Student: The target is a YARHG domain-containing protein from Hyphomicrobiales: MTVFRILSASIAAAVTATSLLAAPAALAQDYWSQSCGDLWYRRNAIYAANGYCFKTERALRVFGNNGCRFYVEADVPMSRAERAEIDIIRSVEARKGC

The starting nanobody, numbered sequentially, is: QVQLVESGGGLVQPGGSLRLSCAASGFTISDHLVSWVRQAPGEGFEWVSSIFSDGIVNDGDSAKGRFTTSRDDAKNTLYLQMSNLQPEDTGVYYCATPDERTDDGEFTSWGQGTQVTVSS

Folding the sequences together gives this model.
């Protein structure tokens, strides 16, 4: 009768599942926790990067219009992701009373 | 009632000069940002320049080195001095103000425009 000794290896609980389920809110950069000024800046930085020509004193002081090409907001070329980010930020600004 | 009235347009030869005026009434021009904007026939608007409430001027690419924006607060009047005019400068020139309380998107007051034509 040959008795095999079983050496118990330590249980390494490998969490192979990437925790992406909460990531959409975190990847949305937690806009709710940001100030009205930061939200305004983030939204308008997307317009500035895509060549929007600003009209208000506040936007012109912060971003300028050097090299701008699109005078009408609807004409500004944007990716679907950029447009979605703008829409989220506007919704948060509205709910925060900005 | 806010009003803006442009004047001083006309026909000039290439290389010529014009001085446009924008007379404001119903508000103090130095309390607001005011912009020069132009539209060539069949084209969209192009930003030319803006003068800030504190008198700082931002110029568009078309204005740099050729156009000077200024303001006479006593006359409540904005000016655009244009030099070295070229056929590409042909269009209707407007002065306009935004509503600073709203999101950046549109001017709330416009002048009727003044025609500038550069041709030989």

Tutor: All structures and binding effects here are computed by a model rather than measured.

Student: The first trial combines L33F, F52Y and E100D. Binder Leu33 and Phe52 lie against target Glu57 and Leu60, Phe52 also meets Arg61, and binder Glu100 contacts target Thr56 and Glu57. What happens?

Tutor: It ranks far worse than the parent, the best design so far, and is dropped. No reliable pose emerges to show which swap is responsible.

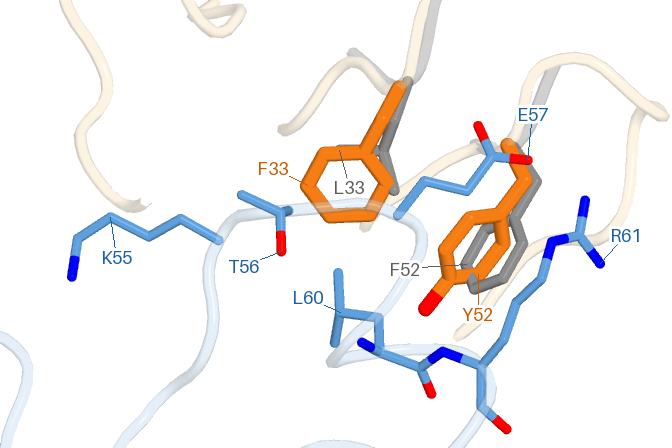
L33F and F52Y are overlaid on the parent's pose near target Glu57, Leu60 and Arg61, with old side chains gray, new ones orange and target residues blue. These views use one predicted model apiece and draw its polar contacts as dashes; the text follows the consensus of the predictions, so the two can differ.

Student: What about L33N with D104T? Binder Asp104, in CDR3, hydrogen-bonds to target Tyr52, Thr56 and the backbone of Lys55 and Thr56.

Tutor: The pair is predicted to be tolerated, without gain, so the parent stays. Asn33 bonds to the backbone of target Lys55, while Thr104 bonds through its backbone to target Tyr52 and touches Glu73. These contacts may offset the lost aspartate bonds.

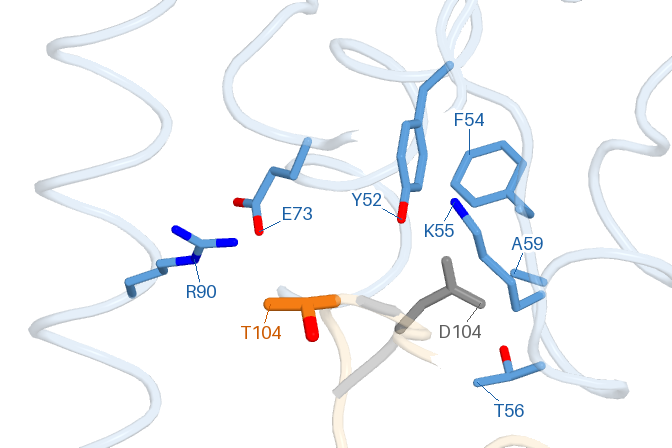
D104T is shown with target Tyr52, Lys55, Thr56 and Glu73.

Student: And P98I, D103E and D104S? Binder Pro98 rests on target Lys55 and Thr56, and binder Asp103 forms salt bridges with target Arg43 and Arg90.

Tutor: Predicted affinity is lower. The pose is uncertain, though the swaps may disturb how CDR3 fits the target loop.

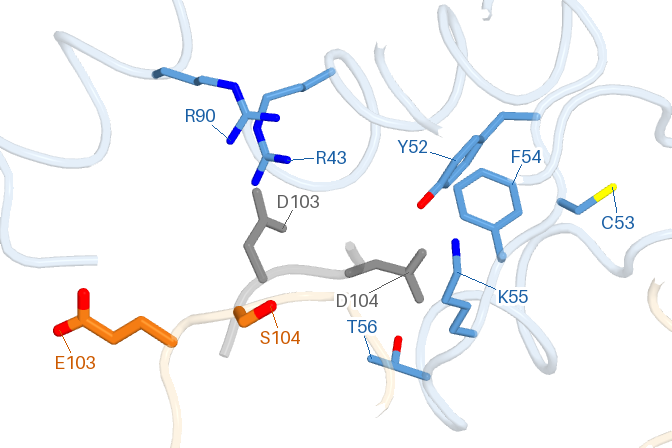
D103E and D104S are overlaid on the parent's pose near target Arg43, Tyr52 and Arg90.

Student: F52K with D103W replaces the ring on target Leu60 and that same salt-bridging aspartate. How does it fare?

Tutor: The calculation strongly disfavors it and gives no dependable pose. Putting lysine near target Arg61 and removing an acid beside arginines could both hurt.

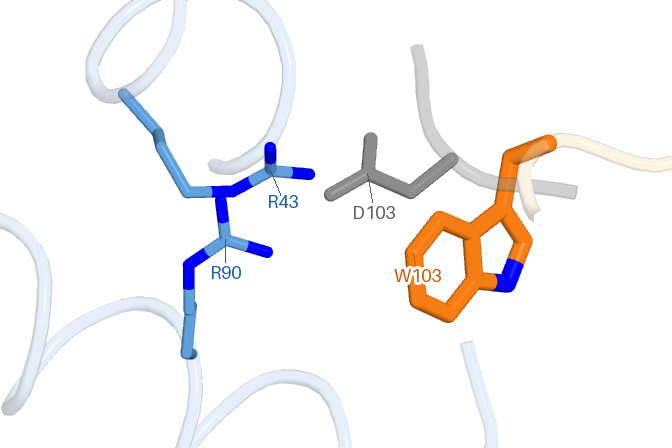
D103W is overlaid on the parent's pose beside target Arg43 and Arg90.

Student: Binder Asp54, in CDR2, forms a salt bridge with target Arg61. What does D54W do?

Tutor: This variant is far less likely to bind, by the model. Its contacts are unresolved, but tryptophan cannot supply the charge pairing and may be too bulky here.

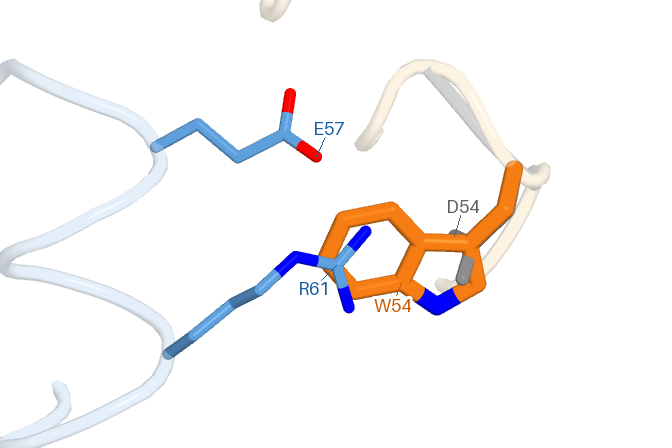
D54W is overlaid on the parent's pose beside target Glu57 and Arg61.

Student: How about F52L with S53G? Next to the binder's Phe52 ring, Ser53 hydrogen-bonds to target Glu57 through both side chain and backbone.

Tutor: It ranks worse, with no trustworthy placement. Glycine removes the hydroxyl and may loosen CDR2, although neither swap is isolated.

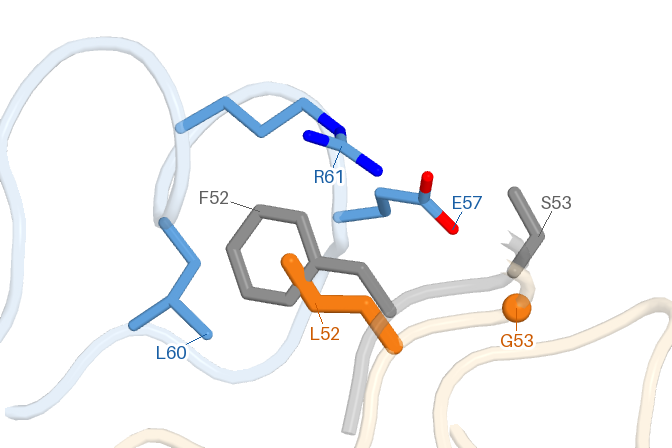
F52L and S53G are shown with target Glu57, Leu60 and Arg61.

Student: Then come D104E and G105R. Asp104 bonds to the target loop around Thr56, while Gly105 only grazes target Tyr52 and Lys55.

Tutor: Predicted affinity is about level, so the parent stays. Glu104 has no lasting contact, and Arg105 pairs with target Glu73 but sits near the like-charged Arg90. Binder Trp110 also meets target Tyr71. Gains and losses may cancel.

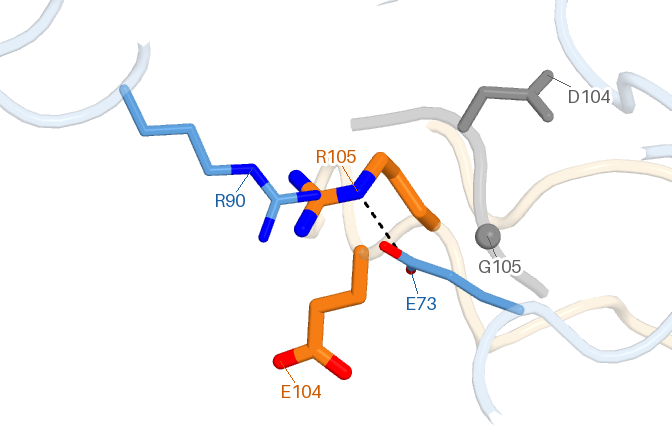
D104E and G105R are shown near target Glu73 and Arg90, with the parent overlaid on the new pose.

Student: What of F52L, D99A and D104W? Besides the ring on target Leu60 and the loop-bonding aspartate, this changes binder Asp99, which just brushes target Thr56.

Tutor: The combination is predicted to be damaging. Without a firm pose, it is only a guess that tryptophan fits poorly among the loop's polar groups.

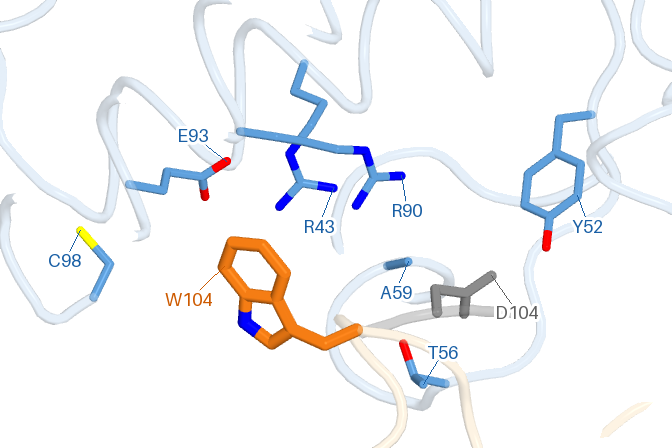
D104W is overlaid on the parent's pose near target Tyr52, Thr56 and Arg90.

Student: And F52P alone, where the ring lies on target Glu57, Leu60 and Arg61?

Tutor: That ranks far worse, and the model cannot place it reliably. Proline offers less packing surface and may distort the backbone leading into binder Ser53 and Asp54.

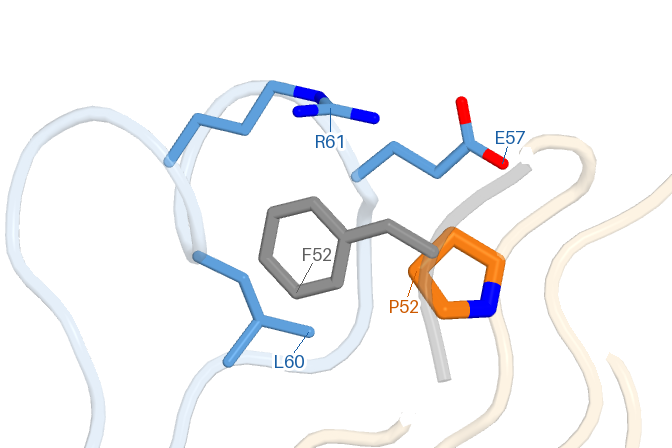
F52P is shown with target Glu57, Leu60 and Arg61.

Student: L33T changes the CDR1 leucine that sits against target Glu57 and Leu60. What follows?

Tutor: The calculation favors it, and it becomes the parent. Thr33 only skims the target. Binder Ser53 loses its backbone bond to target Glu57, binder Glu100 stops packing there, and binder Asp54 moves near that like charge. These contacts do not explain the gain.

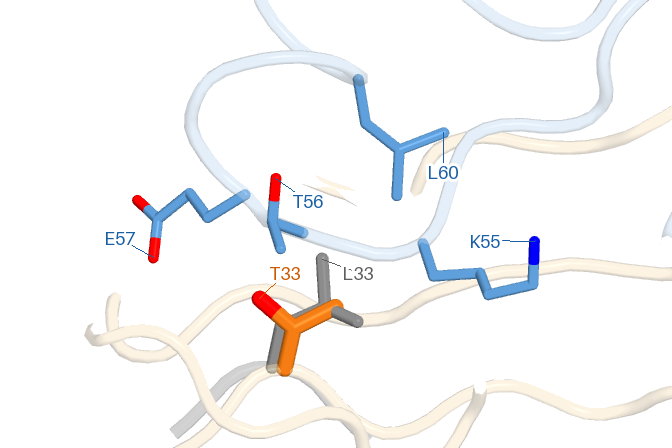
L33T is shown with target Lys55, Thr56, Glu57 and Leu60.

Student: Next are F52L, N58Y and G105F. Phe52 lies on the target helix, Asn58 is in faint contact with target Leu60 and Gly64, and Gly105 now makes a backbone bond to target Lys55.

Tutor: Predicted affinity is higher, and all three carry forward. Leu52 keeps the ring's partners, Tyr58 covers target Leu60 and Gly64, and Phe105 nestles against target Tyr47, Tyr52, Glu73 and Arg90. Binder Ser53 also regains its backbone bond. Added aromatic packing may help, but no single swap can take the credit.

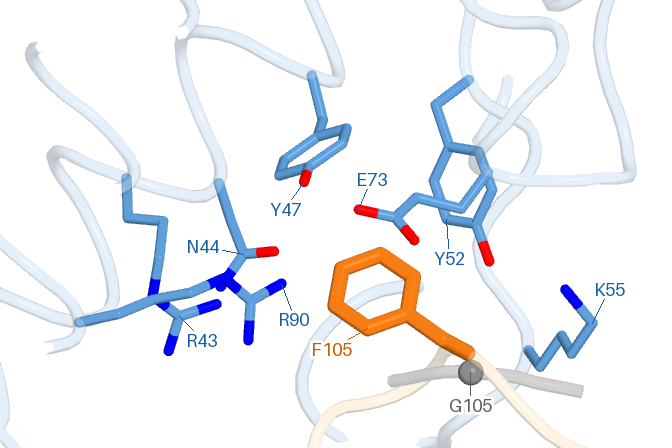
G105F is shown with target Tyr47, Tyr52, Glu73 and Arg90.

Student: What about D54P with D103S? Asp54 pairs with target Arg61, and Asp103 with target Arg43 and Arg90.

Tutor: It ranks far below the parent. Pro54 hardly reaches the target, Ser103 holds no stable contact, and binder Asp104 lets go of target Phe54 and Lys55. Losing salt bridges at both sites is a plausible cause.

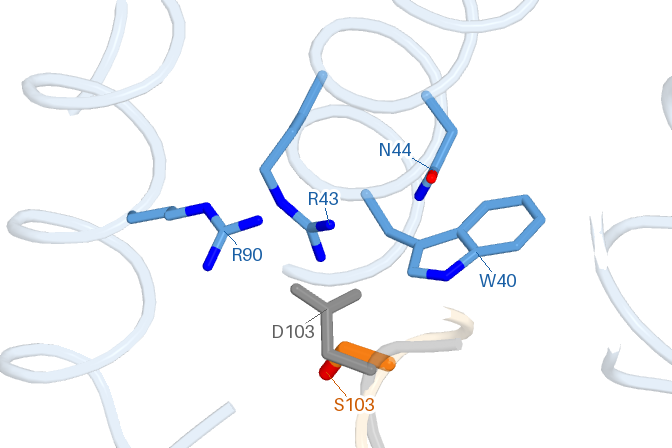
D103S is shown with target Arg43 and Arg90.

Student: Binder Leu52 now lies against target Glu57, Leu60 and Arg61. How does L52H do?

Tutor: It is predicted to be very damaging, and no clear pose results. Histidine may be too polar for a patch formed by leucine and the carbon stems of charged side chains.

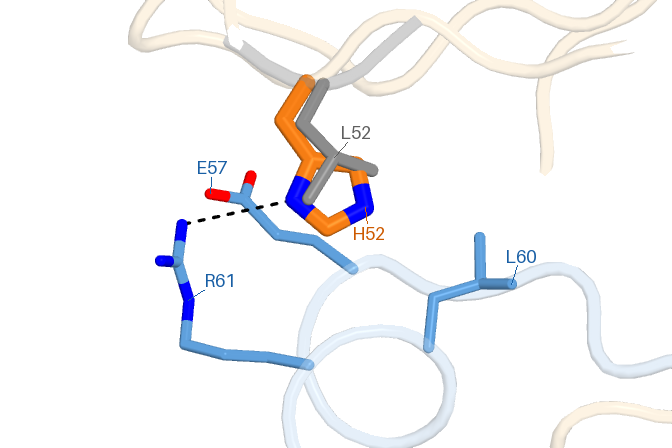
L52H is shown with target Glu57, Leu60 and Arg61.

Student: Suppose L52F, on that patch, comes with E106I and F107L. Glu106 grazes target Lys55, and Phe107 leans on target Lys55 and Tyr71.

Tutor: Predicted affinity is far lower. Phe52 keeps the same partners, Ile106 has no steady partner, and Leu107 retains only target Lys55. Binder Ser53 loses its bonds to target Glu57, and binder Tyr58 leaves target Gly64, so a shifted CDR2 may be to blame.

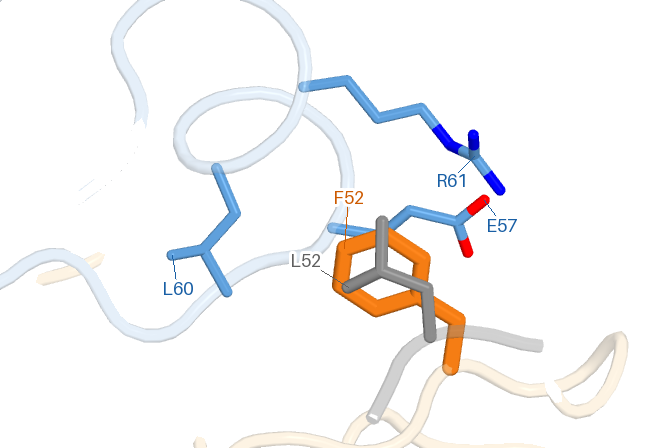
L52F is shown with target Glu57, Leu60 and Arg61.

Student: And S53T with F107K? The serine bonds to target Glu57, and the phenylalanine touches target Lys55 and Tyr71.

Tutor: This ranks far better and becomes the parent. Thr53 keeps the hydrogen bonds and adds packing against target Glu57, while Lys107 makes no persistent contact. Binder Asp103 trades its salt bridges for contacts with target Tyr52, Phe54 and the Lys55 backbone, and binder Glu100 no longer sits close to the charge of target Glu57. The added methyl, a resettled CDR3 or both could account for the gain.

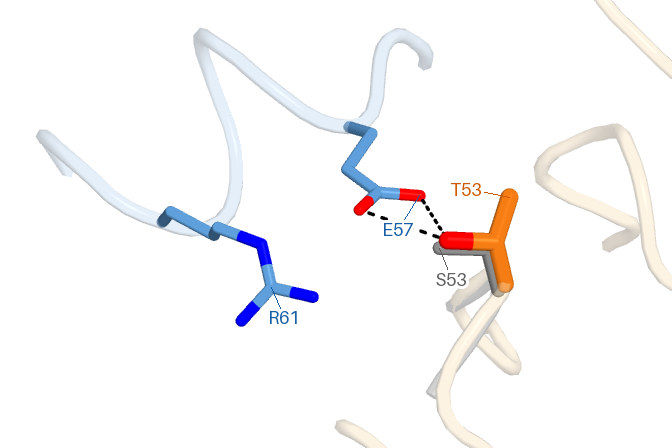
S53T is shown with target Glu57 and Arg61.

Student: Y58A removes the binder ring covering target Leu60 and Gly64. What is the effect?

Tutor: The ranking hardly moves, and the parent is kept. Ala58 makes no stable contact, which suggests that the tyrosine's packing contributes little in this design.

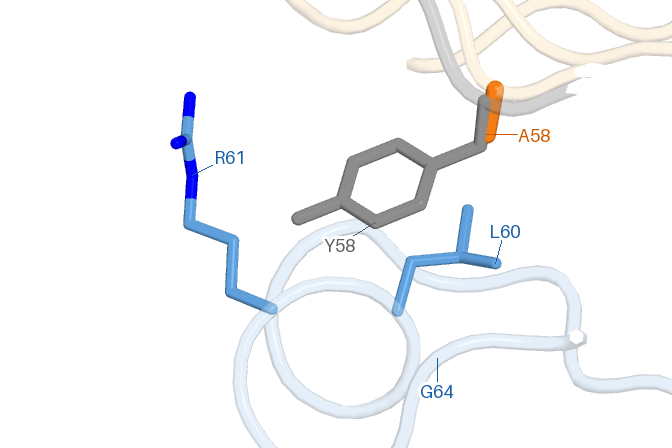
Y58A is shown with target Leu60, Arg61 and Gly64.

Student: Which design is best overall?

Tutor: The one carrying L33T, F52L, S53T, N58Y, G105F and F107K. It ranks far better than the start, with a confidently predicted interface: QVQLVESGGGLVQPGGSLRLSCAASGFTISDHTVSWVRQAPGEGFEWVSSILTDGIVYDGDSAKGRFTTSRDDAKNTLYLQMSNLQPEDTGVYYCATPDERTDDFEKTSWGQGTQVTVSS

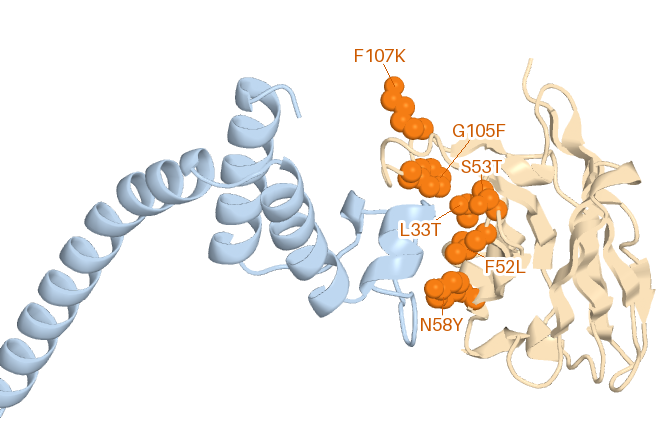
The final complex shows the target in pale blue and the binder in pale orange, with side chains changed from the start as orange spheres.

Student: So what does this target want from a binder?

Tutor: The predictions favor a CDR2 matched to the target helix bearing Glu57, Leu60 and Arg61: hydrophobic leucine or phenylalanine at binder position 52, a hydroxyl at 53, threonine in the best design, and aspartate at 54. Nearby, threonine is preferred to leucine at binder position 33.

In the final model, binder Pro98 and Asp103 hold the target loop around Lys55 and Thr56, binder Asp104 pairs with target Arg90, and binder Phe105 has moved onto target Tyr71 and Val72. The framework's hydrophobic Val37, Phe45, Trp47 and Trp110 also gather on target Tyr71, though no trial tests them. Binder positions 58 and 107 appear not to need a ring.

The calculation most clearly disfavors proline or histidine at binder position 52 and tryptophan at 54. Every trial replacing binder Asp103 also ranks worse, but always alongside other swaps, so that warning is less certain.